A binder for this bacterial DUF5615 domain-containing protein faced a mixed surface: a tryptophan on a loop, a phenylalanine and prolines on a neighbouring helix, and asparagines and charged groups around them. The chemical problem was to cover the nonpolar groups without stranding the polar ones. All structures and outcomes below came from computer prediction, not from experiment.

The target sequence was: MKLLLDENLPKGLKQHFPEHEIYTVRDMGWQGKKNGELLMLMMADNFNVLITFDKNLRHQQNFAKYPIAVLVLNAWGNSMPFLEPLLPQMRETLSRSLPTGATVVSLS

The starting design, a 91-residue minibinder, was: SPRMRRLLRALRRIARIFRRVRRQGDTERTRRIKRTLRRLFLRIAKQVVELEREENGDDGDDEIEVNEEAVDSQSDEDTEKFMRIFLAYYQ

Computed backbone of the complex, before any changes:
């Protein structure tokens, strides 16, 4: 799948998903784009999944308009040592067909 | 660095105490202590990440963000697992 790492996630996540085509917001030059605008850009560029640390799930309302899955990371923090425990669940979730809208990843 | 080593020793101590309190059973008292230990681990863990950035010369454009809600809602088993994995990252 084609994955986008949201702006507040570390680029070091990319190396953990070699079976996917993965980019950061900075790779695409989309810094500062709001969720609705970001989702439109993703759709136009054939992205499948947005991966985000945004703990406010209510910002997910616009996903009904876009055929984009959103993977919300329920981690202790947004730095690599906080995200490492979630990597197995993230890989498993991304190996499945994902619904449009938000899917939350937690350490079980 | 001496400060990094001291922070990591504190985290290892907190993880050991968390395991000991967990073995005492699930009571209102032990739940309160475990919540305090989770919060303390998170605060010191944030300092570890901040110090790592500082020592590596990375001024970091993005703020280090933490999620207390995720910490408060996590099971004891998953909390121990996270503490172990976090500490292993800095071995």
């Amino acid at each position: 799948m084609k994955l986008l790492l949201d702006e507040n996630l570390p680029k070091g996540l990319k190396q953990h998903f070699p079976e996917h085509e993965i980019y950061t917001v900075r790779d695409m030059g989309w810094q500062g784009k709001k969720n609705g605008e970001l989702l439109m850009l993703m759709m136009a560029d054939n992205f499948n999944v947005l991966i985000t640390f945004d703990k406010n799930l209510r910002h997910q309302q616009n996903f009904a308009k876009y055929p984009i899955a959103v993977l919300v990371l329920n981690a202790w923090g947004n730095s690599m040592p906080f995200l490492e425990p979630l990597l197995p669940q993230m890989r498993e979730t991304l190996s499945r067909s994902l619904p449009t809208g938000a899917t939350v990843v937690s350490l079980s | 660095s001496p400060r990094m080593r001291r922070l990591l020793r504190a985290l290892r101590r907190i993880a050991r105490i968390f395991r000991r309190v967990r073995r005492q059973g699930d009571t209102e008292r032990t739940r309160r202590i475990k919540r305090t230990l989770r919060r303390l681990f998170l605060r010191i863990a944030k300092q570890v990440v901040e110090l790592e950035r500082e020592e590596n010369g990375d001024d970091g454009d993005d703020e280090i963000e933490v999620n207390e809600e995720a910490v408060d809602s996590q099971s004891d088993e998953d909390t121990e697992k996270f503490m172990r994995i976090f500490l292993a990252y800095y071995q």

The binder's second and fourth helices lay against the target's Trp76 and Phe82, while a binder loop made backbone hydrogen bonds with the target's Trp76 and Asn78. Each round made replacements in the parent sequence, the best design up to that point, and was judged against it.

In the first round, D61E+Y89R ranked higher and became the parent sequence. On the binder's fourth helix, Tyr89 had rested against the target's Met80, Pro81 and Glu84. Arg89 kept the proline contact and formed a salt bridge with Glu84. Loop position 61 had no lasting contact in either form, so charge pairing was the likelier, though unisolated, explanation.

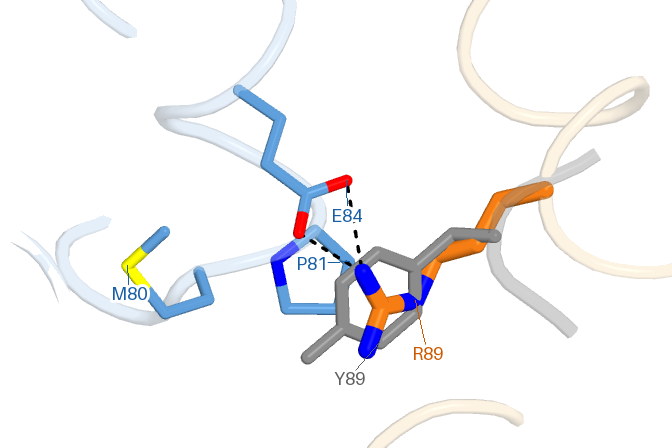
Y89R beside the target's Met80, Pro81 and Glu84, with the old side chain gray, the new one orange and target residues blue. Here and below, any dashes link polar atoms that lie close in one sampled model; the text goes by what most predictions agree on, which may be fewer bonds.

D62P+R89Y ranked about level and was not kept. In the binder loop, Pro62 settled against the target's Asn8, Leu9 and Pro10, where aspartate had made little contact, while Tyr89 gave up the salt bridge. A gain and a loss may have cancelled.

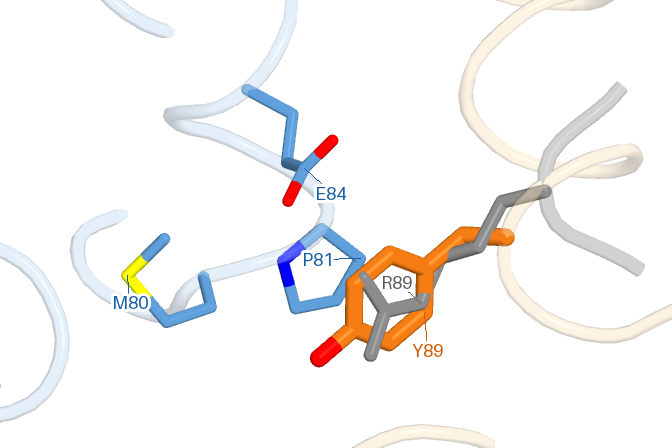
R89Y with the target's Met80, Pro81 and Glu84.

E65Q+R89Y was predicted to bind worse. The binder's Gln65 preserved the loop's backbone bonds to the target's Asn78 but lacked glutamate's hydrogen bond to the target's Asn8. The salt bridge to Glu84 also went, and either loss could have mattered.

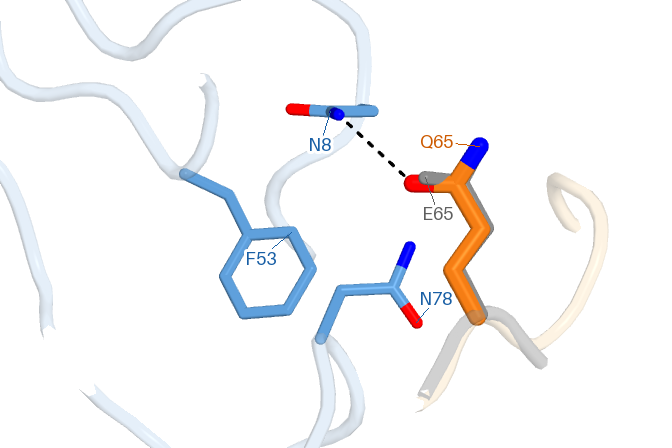
E65Q with the target's Asn8, Phe53 and Asn78.

Predicted affinity increased with Q74Y+D78P, and both replacements were carried forward. The binder's Gln74, in the loop before the fourth helix, had touched and hydrogen-bonded to the target's Trp76. Tyrosine spanned the target's Asn74, Trp76 and Leu107 and bonded to the backbone of Asn74 and Leu107, suiting a patch with both nonpolar and polar groups. This perhaps outweighed the hydrogen bonds to the target's Ser108 lost with the binder's Asp78.

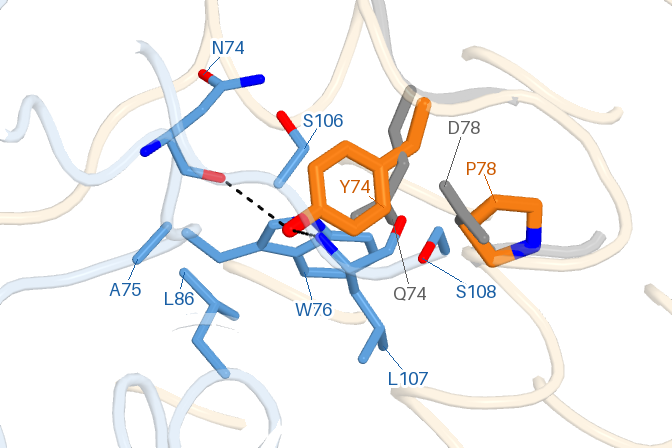
Q74Y+D78P with the target's Asn74, Trp76, Leu107 and Ser108.

P78D+F82V left the ranking essentially unchanged, so the parent sequence stayed. Restored Asp78 again bonded to the target's Ser108. Further along the binder's fourth helix, the smaller Val82 still met the target's Trp76 and Pro85 but no longer reached the target's Phe82.

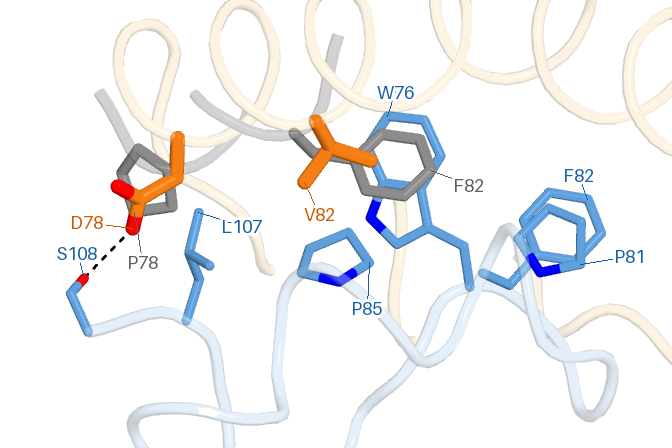
P78D+F82V with the target's Trp76, Phe82, Pro85 and Ser108.

The predicted effect of K46I+E69W+Y90R was negative. Trp69, on the binder's third helix, gained contact with the target's Lys55 and Asn74, and Arg90 with the target's Pro81, while Ile46 remained marginal. However, the binder's Val66 and Phe86 both left the target's Phe82, suggesting that new contacts at the rim came at the centre's expense.

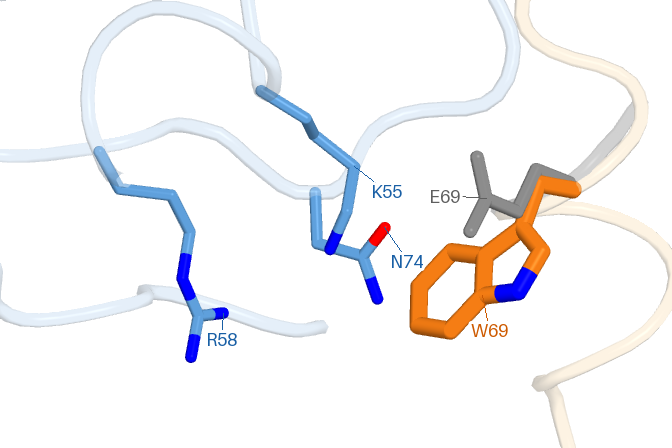
E69W with the target's Lys55, Arg58 and Asn74.

D62P+V71A+P78D was predicted to be advantageous and gave the next parent sequence. Pro62 again covered the target's Asn8, Leu9 and Pro10, this time with the binder's Arg89 in place, and its ring may have steadied the loop. Ala71 on the third helix touched the target's Trp76 as valine had, and Asp78 regained the target's Ser108. No single replacement could be given the credit.

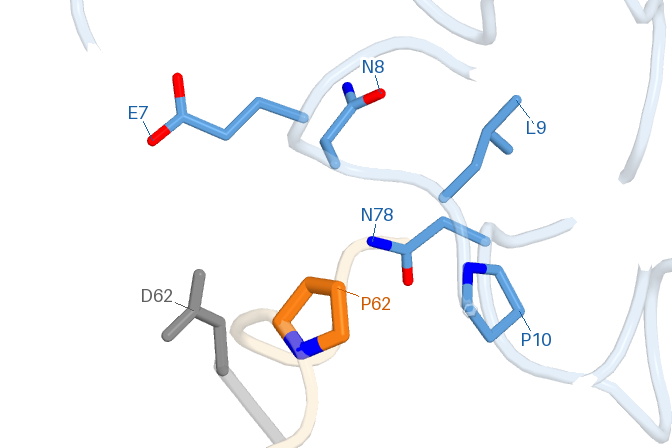
D62P with the target's Glu7, Asn8, Leu9 and Pro10.

L42Y+F86M+Y90R ranked far lower. Leu42, on the binder's second helix, had bridged the target's Trp76 and Phe82, whereas tyrosine met only Trp76. The binder's Met86 lost phenylalanine's contact with the target's Phe82 and only grazed Pro81. Arg90 reached that proline, but apparently could not offset the thinner hydrophobic core.

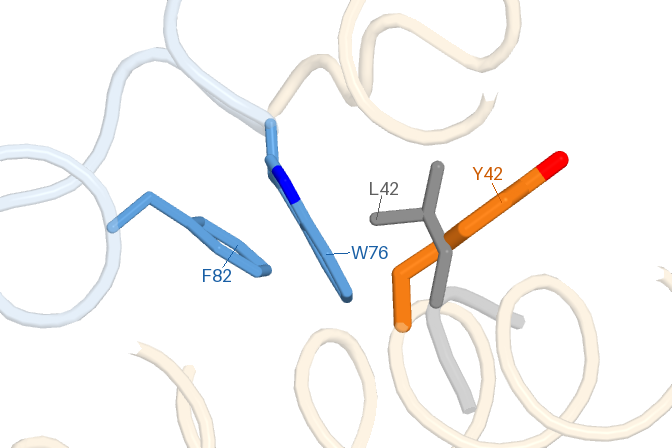
L42Y with the target's Trp76 and Phe82.

Predicted affinity decreased sharply with Y74W+D78E. The binder's Trp74 kept a hydrogen bond to the backbone of the target's Asn74, but its ring shifted from that residue toward the target's Leu86. The longer Glu78 lost the bond to the target's Ser108. This corner may have had little room for larger side chains.

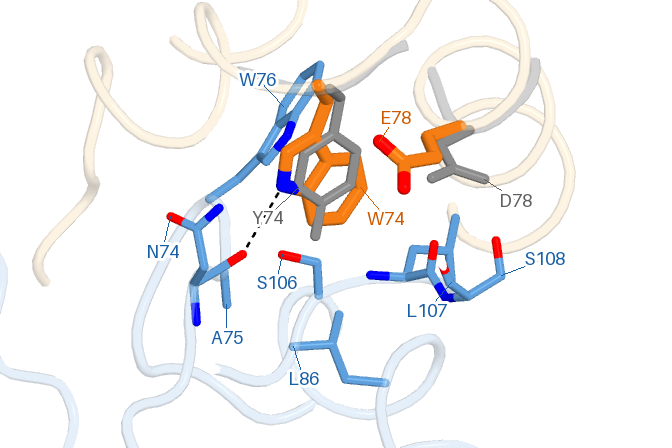
Y74W+D78E with the target's Asn74, Trp76, Leu86, Leu107 and Ser108.

L42K+T79M+R89D was predicted to be severely damaging. The binder's Lys42 brought a charge next to the target's Trp76 and lost the target's Phe82, while Asp89 put a negative charge near the target's Glu84. Both changes were chemically unfavourable. Met79, on the fourth helix, touched the same tryptophan as threonine had.

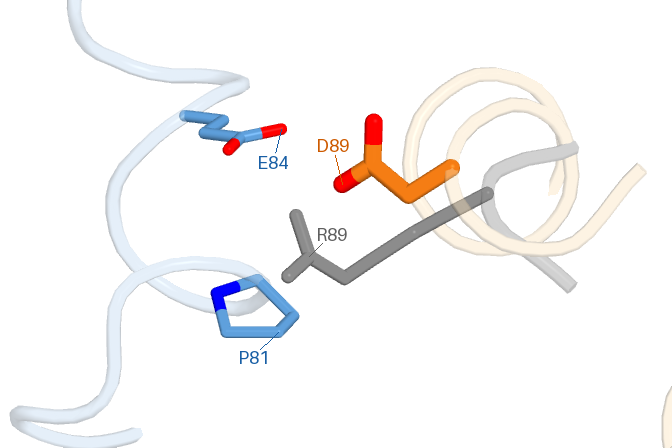
R89D with the target's Pro81 and Glu84.

P62A+E65Q+Y74S also ranked much lower. The binder's Ala62 retained the target's Asn8 but not Leu9 or Pro10, and Ser74 reached only the target's Trp76. Gln65 kept its backbone bonds. Shrinking two contacting side chains together probably contributed, as may the loss of the binder's Asp78 bond to the target's Ser108.

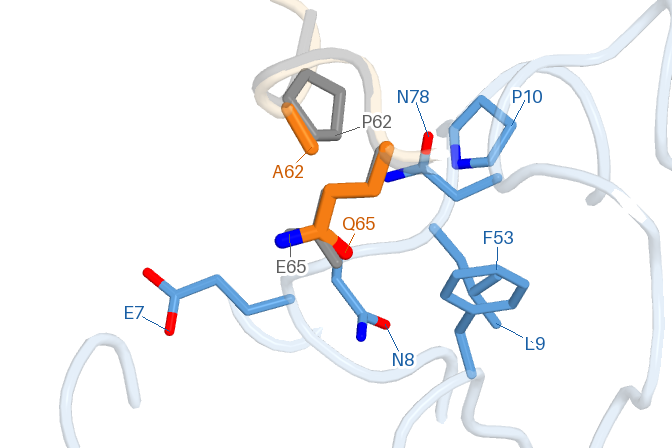
P62A+E65Q with the target's Asn8, Leu9, Pro10 and Asn78.

L42M+E65H+R89I was predicted to be tolerated, with no gain, and was set aside. The binder's Met42 stayed on the target's Trp76 without reaching Phe82, His65 kept the backbone bonds to the target's Asn78, and Ile89 lay against the target's Pro81 and Glu84. Neither the salt bridge nor leucine's bridging contact therefore appeared indispensable.

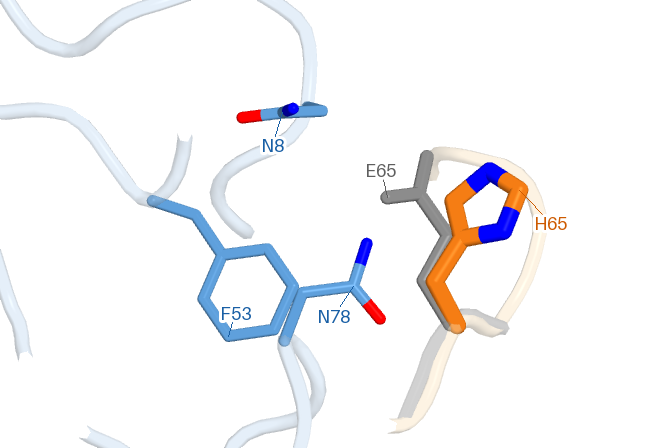
E65H with the target's Asn8, Phe53 and Asn78.

P62G+A71V+Y74Q was predicted to bind far worse. The binder's Gly62 let go of the target and probably loosened the loop. Gln74 met only the target's Trp76, which Val71 touched just as alanine had. Once more, a large drop accompanied losing the binder's proline and tyrosine together.

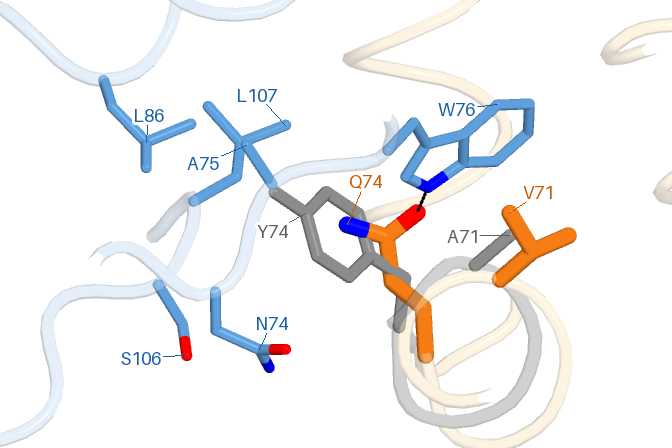
A71V+Y74Q with the target's Asn74, Trp76 and Leu107.

For I64Y+A70W, the predicted effect was strongly negative. In the binder loop, Tyr64 gained contact with the target's Ser79 and Phe82. On the third helix, Trp70 extended from the target's Asn74 to Lys55, Val72 and Val104. Yet the binder's Asn67 left the target's Phe53, and its Ser73 lost a hydrogen bond to the target's Asn74, so the added bulk may have displaced a closer fit.

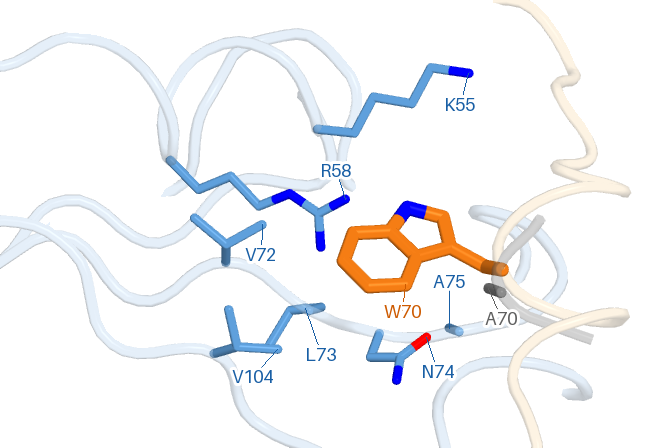
A70W with the target's Lys55, Val72, Asn74 and Val104.

Y74A+F82V+R89Y ranked about the same as the parent sequence, which was retained. The binder's Ala74 touched only the target's Trp76, Val82 met the target's Trp76, Phe82 and Leu107, and Tyr89 traded the salt bridge for packing. The contacts did not readily explain this tolerance, but Tyr74 was evidently dispensable in this combination, which kept Pro62.

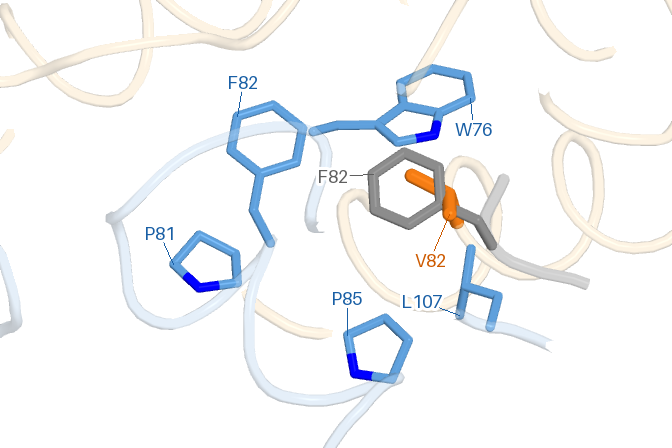
F82V with the target's Trp76, Pro81, Phe82, Pro85 and Leu107.

L42R+N67A+Y90M brought a large decrease in predicted affinity. The binder's Ala67 lost both the loop's contact with the target's Phe53 and its backbone pairing with Trp76. Arg42 bonded to the backbone of that tryptophan but, like lysine, placed a charge among nonpolar groups and missed the target's Phe82. Met90 reached the target's Pro81 without rescuing the design.

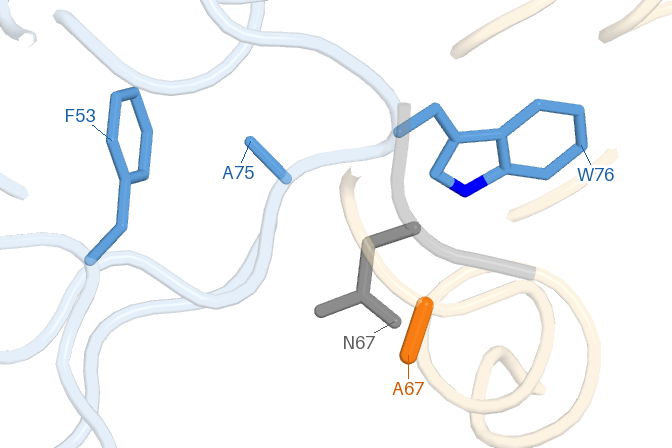
N67A with the target's Phe53, Ala75 and Trp76.

R38A+N67Q ranked lower. The binder's Gln67 kept asparagine's contacts and added the target's Lys55 and a bond to the backbone of Ala75. On the second helix, Ala38 scarcely reached the target's Trp76, against which arginine had lain. Uncovering the indole ring was a plausible cause, though strain from the longer glutamine could not be excluded.

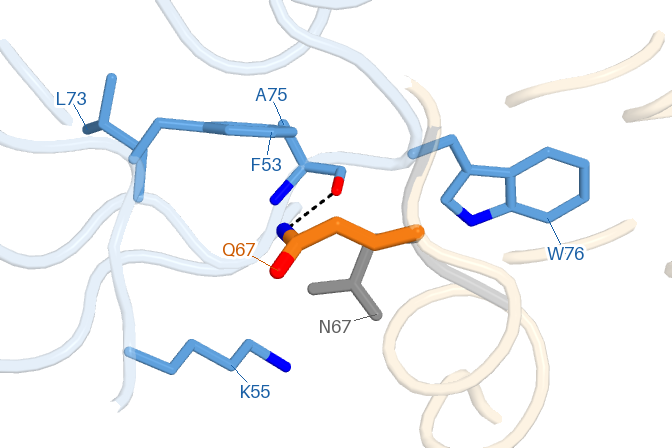
N67Q with the target's Phe53, Lys55, Ala75 and Trp76.

E52Y+T79I was predicted to be highly damaging. Tyr52, on the binder's second helix, found no stable partner where glutamate had brushed the target's Pro81. Ile79 touched the target's Trp76 as threonine had, but the binder's Arg38 came off that ring and its Lys81 left the target's Leu107. These shifts hardly explained so large a fall.

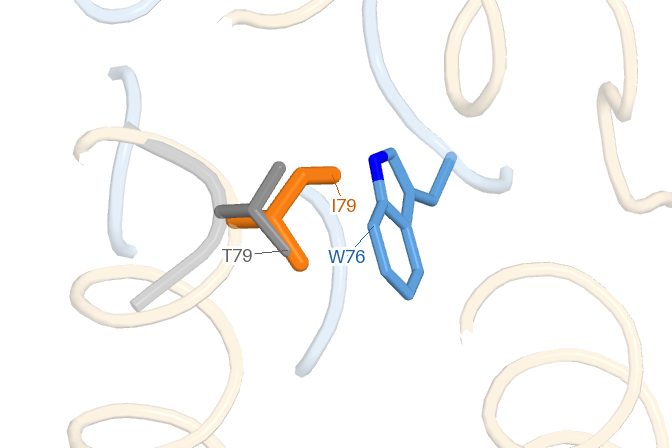
T79I with the target's Trp76.

The best design overall came from the seventh round and ranked far higher than the start. It carried D61E+D62P+V71A+Q74Y+Y89R, with Asp78 restored, and its interface was predicted with confidence.

Its sequence was: SPRMRRLLRALRRIARIFRRVRRQGDTERTRRIKRTLRRLFLRIAKQVVELEREENGDDGEPEIEVNEEAADSYSDEDTEKFMRIFLARYQ

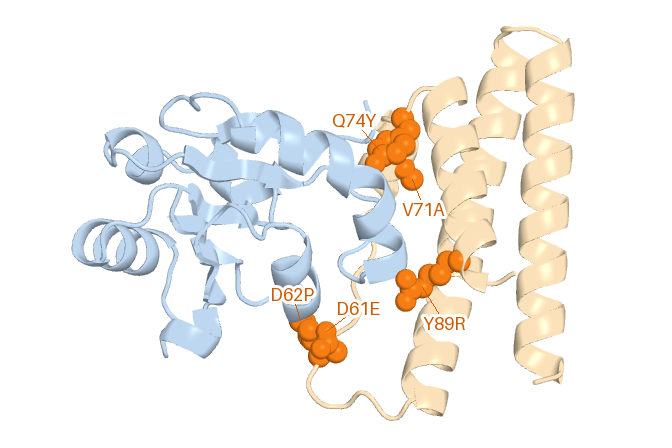
The whole final complex, with the target pale blue, the binder pale orange and side chains that differ from the start as orange spheres.

The predictions favoured enclosing the target's Trp76 and Phe82 with the binder's Phe41, Leu42, Ala45, Val49, Val66, Phe82 and Phe86, with Arg38 and Thr79 also against the tryptophan. Nonpolar, non-aromatic residues suited binder position 42, where methionine was tolerated, and valine was acceptable at 82. In the binder loop, they favoured proline at 62, asparagine at 67, and a backbone at 65 paired with the target's Asn78. At the rim, the best design used Tyr74 across the target's Asn74 and Leu107, the short Asp78 to reach Ser108, and Arg89 opposite Glu84, although positions 74 and 89 accepted some alternatives.

Judged only from combined replacements, the predictions disfavoured a charge or tyrosine at binder position 42, an acid at 89, methionine at 86, larger nonpolar residues at 79, and tryptophan at 69, 70 or 74. They favoured preserving the fit around the target's two central aromatic rings over adding bulk at the edges.